Student: What is the target, and where does the binder sit?

Tutor: It is a RICIN domain-containing protein from Streptomyces, possibly just one domain of it. A 74-residue minibinder covers a patch of strands and loops.

Student: These are the starting sequences.

Target: MTYTPNTGANQKWNFTRQPDGSYEIVNAESGLCADISGGSTAAGAKVIQWTCHGGANQRWTVVRGQDGTHTVTSVKSGLLLTTASTAAGSPVTQQPDTGSALQHWTIT

Binder: DPLRLPNVVEAIPLDDRRVVVVFRYPPDAPVDPDRRYLVVPYERDDAGRYRALDDDGYARDDVDRLIAAARALA

Co-folded model of the target and the binder:
Amino acid sequence: MTYTPNTGANQKWNFTRQPDGSYEIVNAESGLCADISGGSTAAGAKVIQWTCHGGANQRWTVVRGQDGTHTVTSVKSGLLLTTASTAAGSPVTQQPDTGSALQHWTIT
Amino acid sequence: DPLRLPNVVEAIPLDDRRVVVVFRYPPDAPVDPDRRYLVVPYERDDAGRYRALDDDGYARDDVDRLIAAARALA
Repeated sequence: MTYTPNTGANQKWNFTRQPDGSYEIVNAESGLCADISGGSTAAGAKVIQWTCHGGANQRWTVVRGQDGTHTVTSVKSGLLLTTASTAAGSPVTQQPDTGSALQHWTIT
Repeated sequence: DPLRLPNVVEAIPLDDRRVVVVFRYPPDAPVDPDRRYLVVPYERDDAGRYRALDDDGYARDDVDRLIAAARALA
């Protein structure tokens, strides 16, 4: 499964489904996992690339909406993967669900 | 096997099926100073496969207490 966010289109992320139905998000170039920095449960905490260890701060629930885009929710915090903007290379954080388009991802 | 992953600084067996692995974020990672260590508990099934439990992501002081407590059980 190949992941392309609505922003940062020059990065390719693979979503790998785990036995419990959650996902690991692996950067295709680095082989590293999307990781909530420091295992934080706080809104605004940064999402970084780091060693894939399977812990809750690297596991995500993915739900497809009616518009075909997806929300991606941290198993650790219950917060949503959110980009700062639609521009390539924008920072990604976890934030409360606001319904924002910045929390809606295209996953193919 | 989580004990063979990079960035492991400590592995503390809790019993014959559970182990707590302490990882350290590198100095250049964008992590708050009090969150540089990440604690991930794992459980091993009968087939030897490890599954991370949901209780992870501790502050530095909590990590020290967890390590000390686990060592006291050994």

Which residues form the site?

Tutor: Mainly the target's Asp35 to Ser40, Ile48 to Asn57, and Lys76. All structures and outcomes here are computed, with no measured affinities behind them. Each trial mutates the binder and compares it with the parent, the best design so far.

Student: Tyr42 hydrogen-bonds to the backbone of target His53. How does Tyr42Leu affect the bound state?

Tutor: It is predicted to be greatly destabilised, with no reliable pose. Leucine's side chain cannot make that bond, which probably explains the loss.

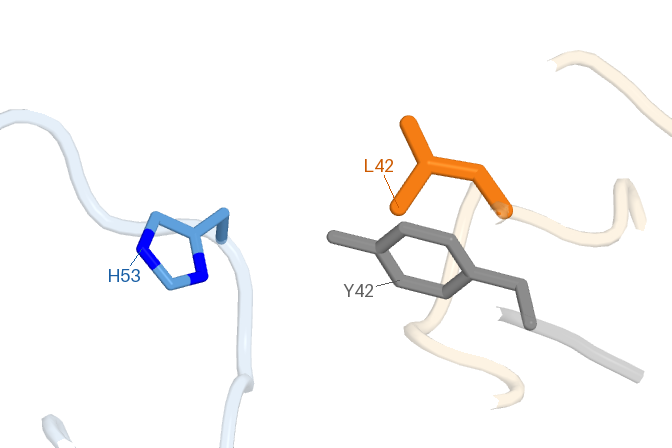
Tyr42Leu beside target His53, with the old side chain gray, the new one orange and target residues blue. Dashes in these pictures mark polar contacts in a single prediction; some don't hold up in repeat predictions, and the text doesn't count them.

Student: Tyr25 hydrogen-bonds to target Asp35, Asn57 and the Gly38 backbone, and rests against Ile48 and Trp50. Does Tyr25Phe loosen the binder's hold?

Tutor: Yes, the predicted hold is much reduced, and the binder's placement becomes uncertain. Only the hydroxyl is removed, so its hydrogen bonds seem crucial.

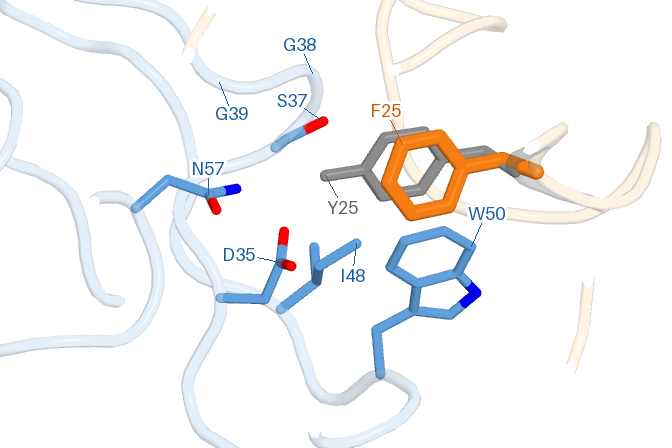
Tyr25Phe overlaid on the parent's pose, with target Asp35, Gly38, Ile48, Trp50 and Asn57.

Student: Gly57 only grazes target Lys76. What does Gly57Gln do to the strength of the complex?

Tutor: It weakens the modelled complex, leaving no dependable pose. There may be little room for a side chain here.

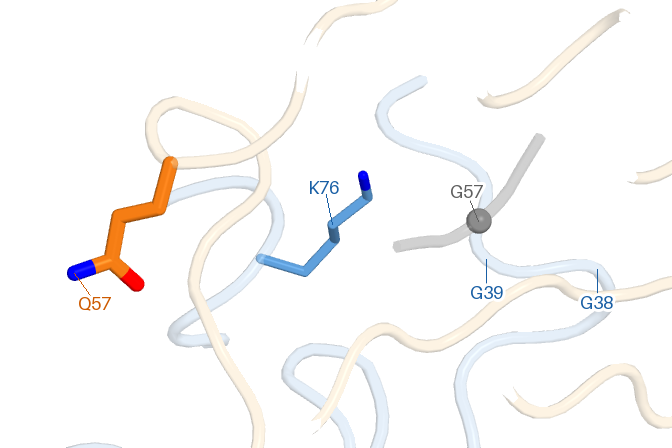
Gly57Gln overlaid on the parent's pose, near target Gly38, Gly39 and Lys76.

Student: Arg35 hydrogen-bonds to the backbone of target Gly38 and lies against Gly38 and Ser40. What is expected of Arg35Gln?

Tutor: Probably unchanged binding. Glutamine keeps only the packing against Gly38, so arginine's charge and hydrogen bond appear dispensable in this parent.

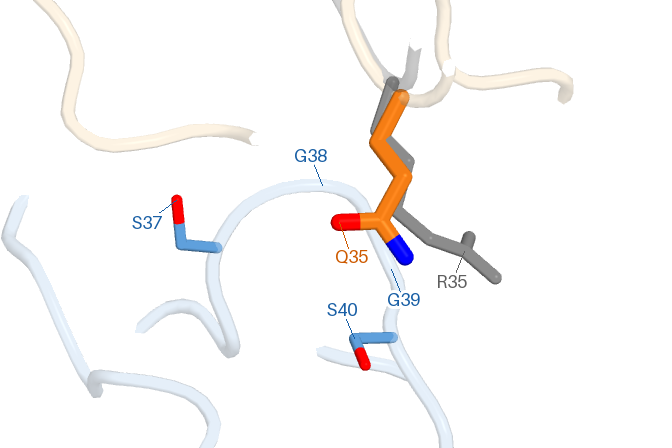
Arg35Gln beside target Ser37, Gly38, Gly39 and Ser40.

Student: Pro30 touches target Ile48, and its backbone hydrogen-bonds to Ser37. How does the bound state respond to Pro30Ile?

Tutor: The prediction is strong destabilisation, without a settled pose. Proline's ring may shape the loop so that both contacts can form.

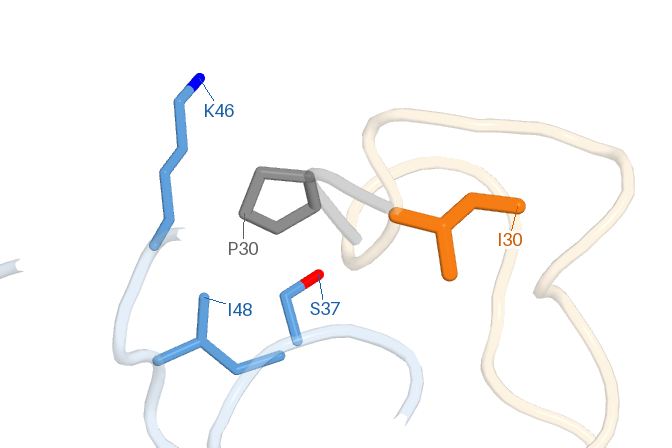
Pro30Ile overlaid on the parent's pose, with target Ser37, Lys46 and Ile48.

Student: Asp54 forms a salt bridge with target Arg59. Does Asp54Ile reduce the hold?

Tutor: Yes, the computed hold is weaker and the pose unclear. Isoleucine cannot pair with arginine, and may also suit this loop poorly.

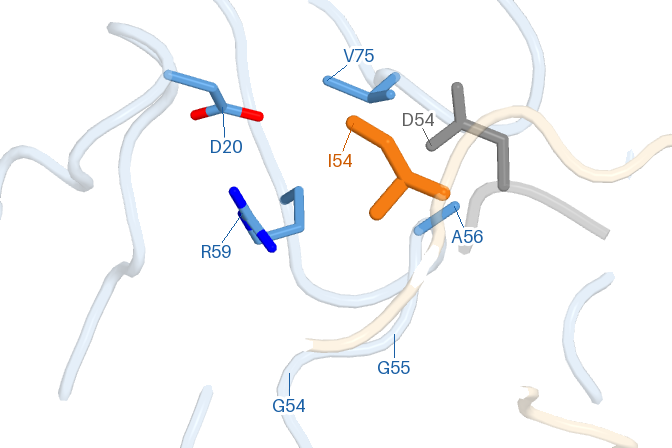
Asp54Ile near target Gly54, Gly55, Ala56 and Arg59.

Student: Back to Tyr25, with its hydrogen bonds and ring packing. What does Tyr25Gln do to the complex?

Tutor: It is predicted to weaken it, with no trustworthy placement. Glutamine can hydrogen-bond but is shorter and has no ring. Taken with phenylalanine, this suggests the site wants both ring and hydroxyl.

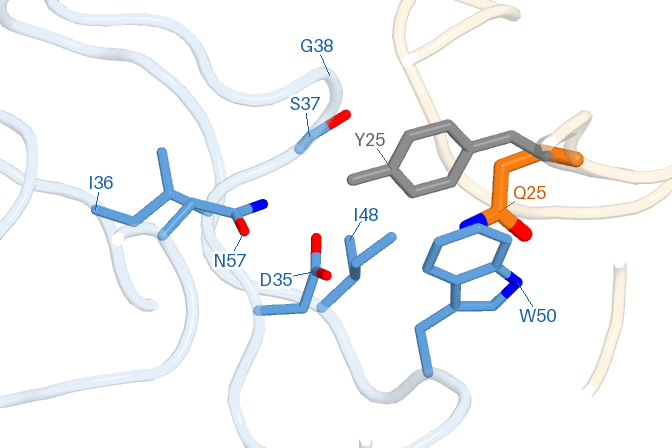
Tyr25Gln overlaid on the parent's pose, with target Asp35, Ile48, Trp50 and Asn57.

Student: Leu38 sits against target His53 and Asn57. What binding outcome is expected from Leu38Lys?

Tutor: Probably diminished binding, and no clear pose emerges. A flexible, charged side chain may be costly to bury there.

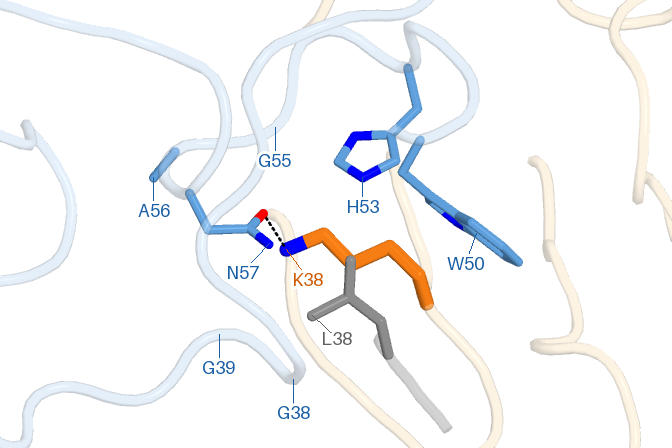
Leu38Lys among target Trp50, His53 and Asn57.

Student: Asp56 makes a salt bridge with target Lys76 and a hydrogen bond to the Ala56 backbone. What is the impact of Asp56Tyr on the bound state?

Tutor: The modelled state is severely destabilised, and its geometry is uncertain. Tyrosine removes the charge and adds bulk, likely spoiling both interactions.

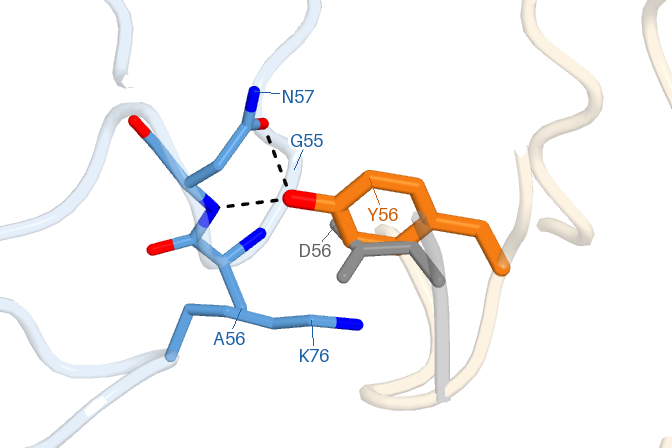
Asp56Tyr near target Gly55, Ala56, Asn57 and Lys76.

Student: Consider again Leu38, against target His53 and Asn57. Does Leu38Tyr loosen the hold?

Tutor: No, the predicted hold becomes far firmer, and this design becomes the parent. Tyrosine keeps both contacts, reaches target Gly38, Gly39 and Trp50, and hydrogen-bonds to Asn57. It seems to fill space that leucine leaves open, and to suit it better than charged lysine. Elsewhere, binder Tyr25 meets target Ser37, and binder Asp55 engages target Gly55 and the Ala56 backbone. Binder Asp54 loses its salt bridge, so that pairing appears optional.

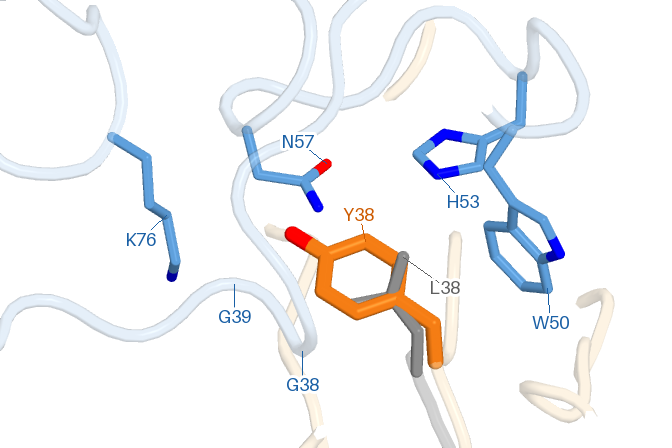
Leu38Tyr among target Gly38, Gly39, Trp50, His53 and Asn57.

Student: Leu53 has no lasting contact with the target. What does Leu53Val do to the strength of the complex?

Tutor: It weakens it greatly in the prediction. Valine makes no steady contact either, but others shift: binder Asp56 loses target Lys76 and binder Tyr38 loses target Gly38, while binder Val40 gains target Gly55. The effect looks indirect, perhaps through the binder's own packing.

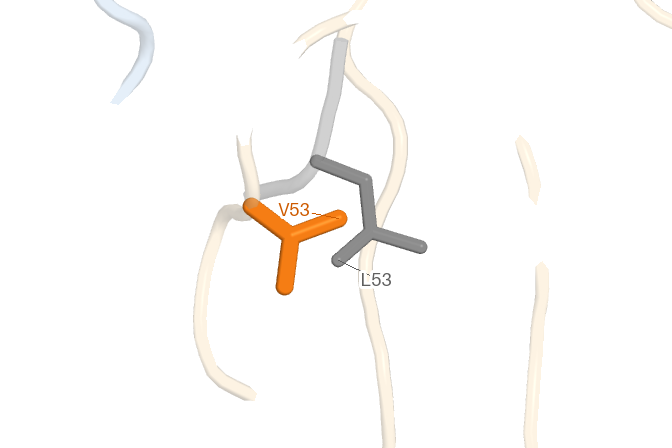
Leu53Val, with no target residue close enough to draw.

Student: In this parent, Arg35 hydrogen-bonds to the backbones of target Gly38 and Gly39 and touches Ser40. What is expected of Arg35Trp?

Tutor: Probably much diminished binding, with no convincing pose. A bulky, rigid ring may fit this loop less well than slender arginine or glutamine.

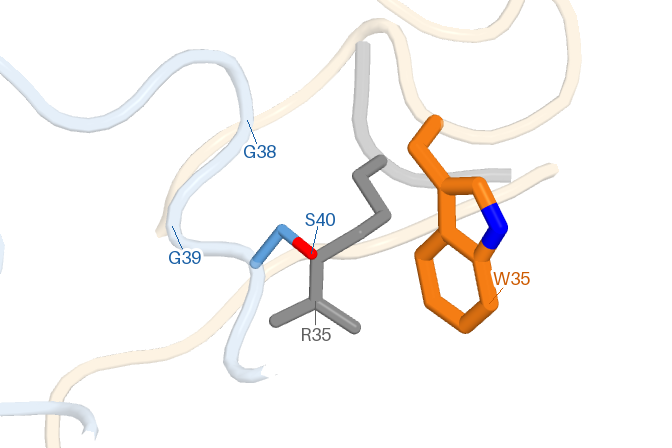
Arg35Trp beside target Gly38, Gly39 and Ser40.

Student: Val31 touches target Ser37 in the starting design. How would you characterise the bound state with Val31Glu?

Tutor: Destabilised, according to the prediction. Glutamate touches target Lys46 without forming a salt bridge. Binder Pro30 loses its contact with that lysine, and its hydrogen bond to target Ser37 gives way to simple packing, which may account for the cost.

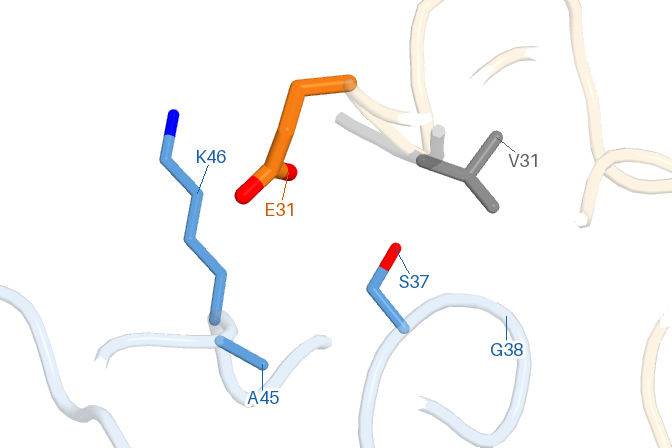
Val31Glu near target Ser37, Gly38, Ala45 and Lys46.

Student: Arg35 still bonds to the target's Gly38 and Gly39 backbones. Does Arg35Ala reduce the hold?

Tutor: Yes, the computed hold drops sharply, and the pose is unresolved. Alanine is probably too short to reach the loop. Glutamine does reach it, though that trial uses the earlier parent.

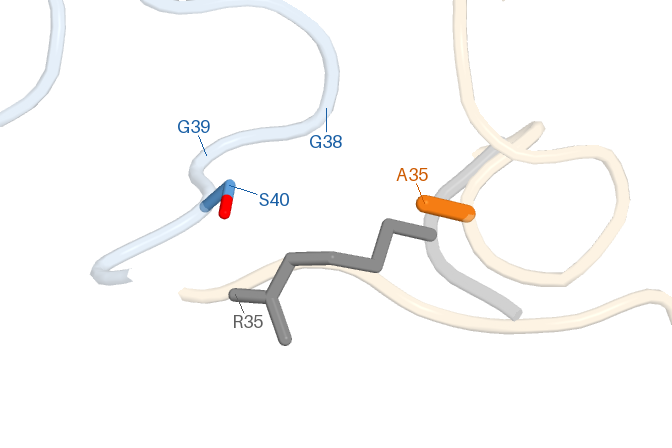
Arg35Ala beside target Gly38, Gly39 and Ser40.

Student: Pro26 just brushes target Trp50. What does Pro26Ile do to the complex?

Tutor: It is predicted to weaken it greatly, leaving the placement in doubt. So light a contact hardly explains that; proline may instead brace the loop carrying binder Tyr25.

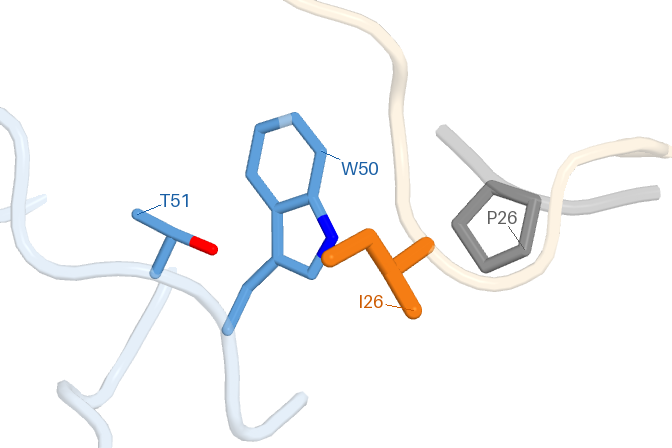
Pro26Ile overlaid on the parent's pose, near target Trp50 and Thr51.

Student: Ala29 makes no steady contact with the target. What is the expected outcome of Ala29Leu?

Tutor: Probably improved binding, and it joins Tyr38 in the new parent. Leucine reaches target Ile48 and Trp50. Covering that hydrophobic surface likely outweighs the lost contact between binder Tyr25 and target Ser37.

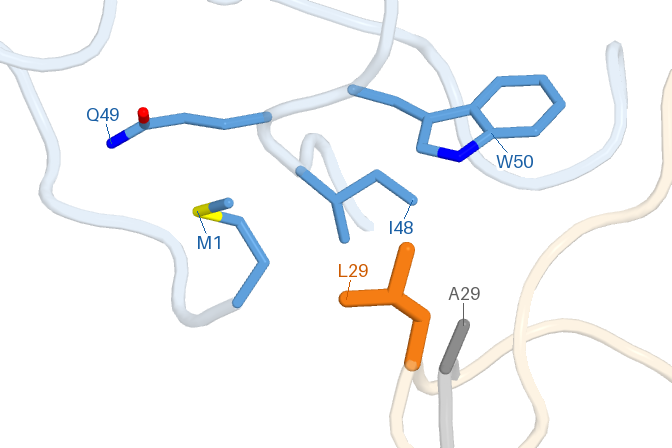
Ala29Leu near target Ile48, Gln49 and Trp50.

Student: Pro26 now rests against target Trp50. How does Pro26Asp affect the bound state?

Tutor: It is heavily destabilised in the model, with no reliable pose. Aspartate is a poor partner for a hydrophobic ring, but isoleucine also fares badly, so losing proline's rigidity is the likelier shared cause.

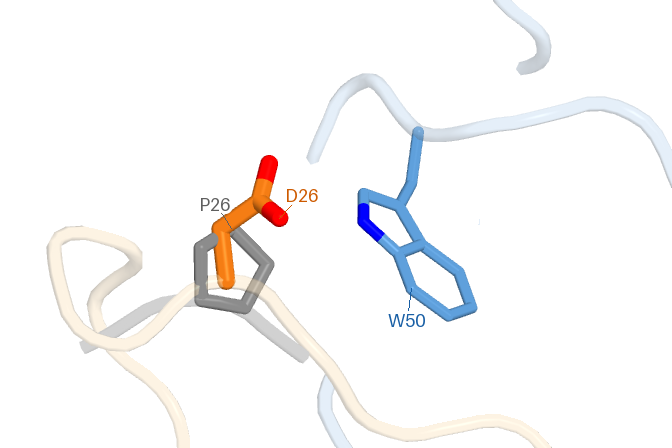
Pro26Asp beside target Trp50.

Student: Leu53 still lacks a steady target contact. With Leu29 present, does Leu53Val loosen the hold?

Tutor: Yes, the predicted hold is again much reduced. Valine stays off the target, and binder Ala52 gains target Gly54. However, binder Arg35 loses its bond to target Gly39, binder Tyr38 loses target Trp50, and binder Asp55 loses target Gly55. Leucine may support the binding face from within.

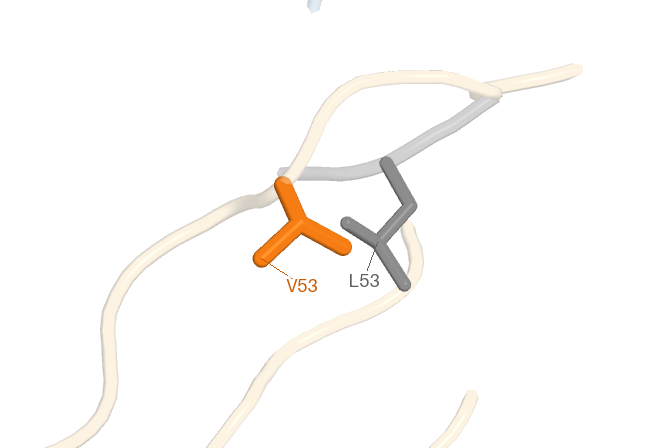
Leu53Val in the Leu29 parent, with no target residue near enough to show.

Student: Which design is best overall?

Tutor: The one carrying Leu38Tyr and Ala29Leu, predicted to bind far better than the start, with a confidently modelled interface.

Final binder: DPLRLPNVVEAIPLDDRRVVVVFRYPPDLPVDPDRRYYVVPYERDDAGRYRALDDDGYARDDVDRLIAAARALA

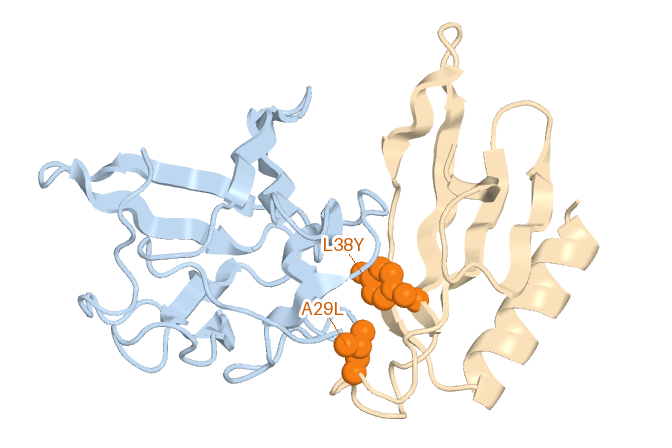
The final complex, with the target pale blue, the binder pale orange and the Leu29 and Tyr38 side chains as orange spheres.

Student: What does this target want from a binder?

Tutor: The predictions favor tyrosines at binder positions 25 and 38, which pack against target Trp50 and hydrogen-bond to Asn57, and a leucine at 29 covering target Ile48 and Trp50. Around these, they favor Tyr42 bonding to the target's His53 backbone, Asp56 pairing with target Lys76, and a long, slender polar side chain at 35 along the target's glycine loop.

They also favor keeping binder Pro26, Pro30, Leu53 and Gly57, probably for shape. The changes they disfavor include removing the Tyr25 hydroxyl or ring, placing lysine at 38 or glutamate at 31, using a tiny or bulky residue at 35, and replacing the aspartates at 54 and 56 with large uncharged side chains.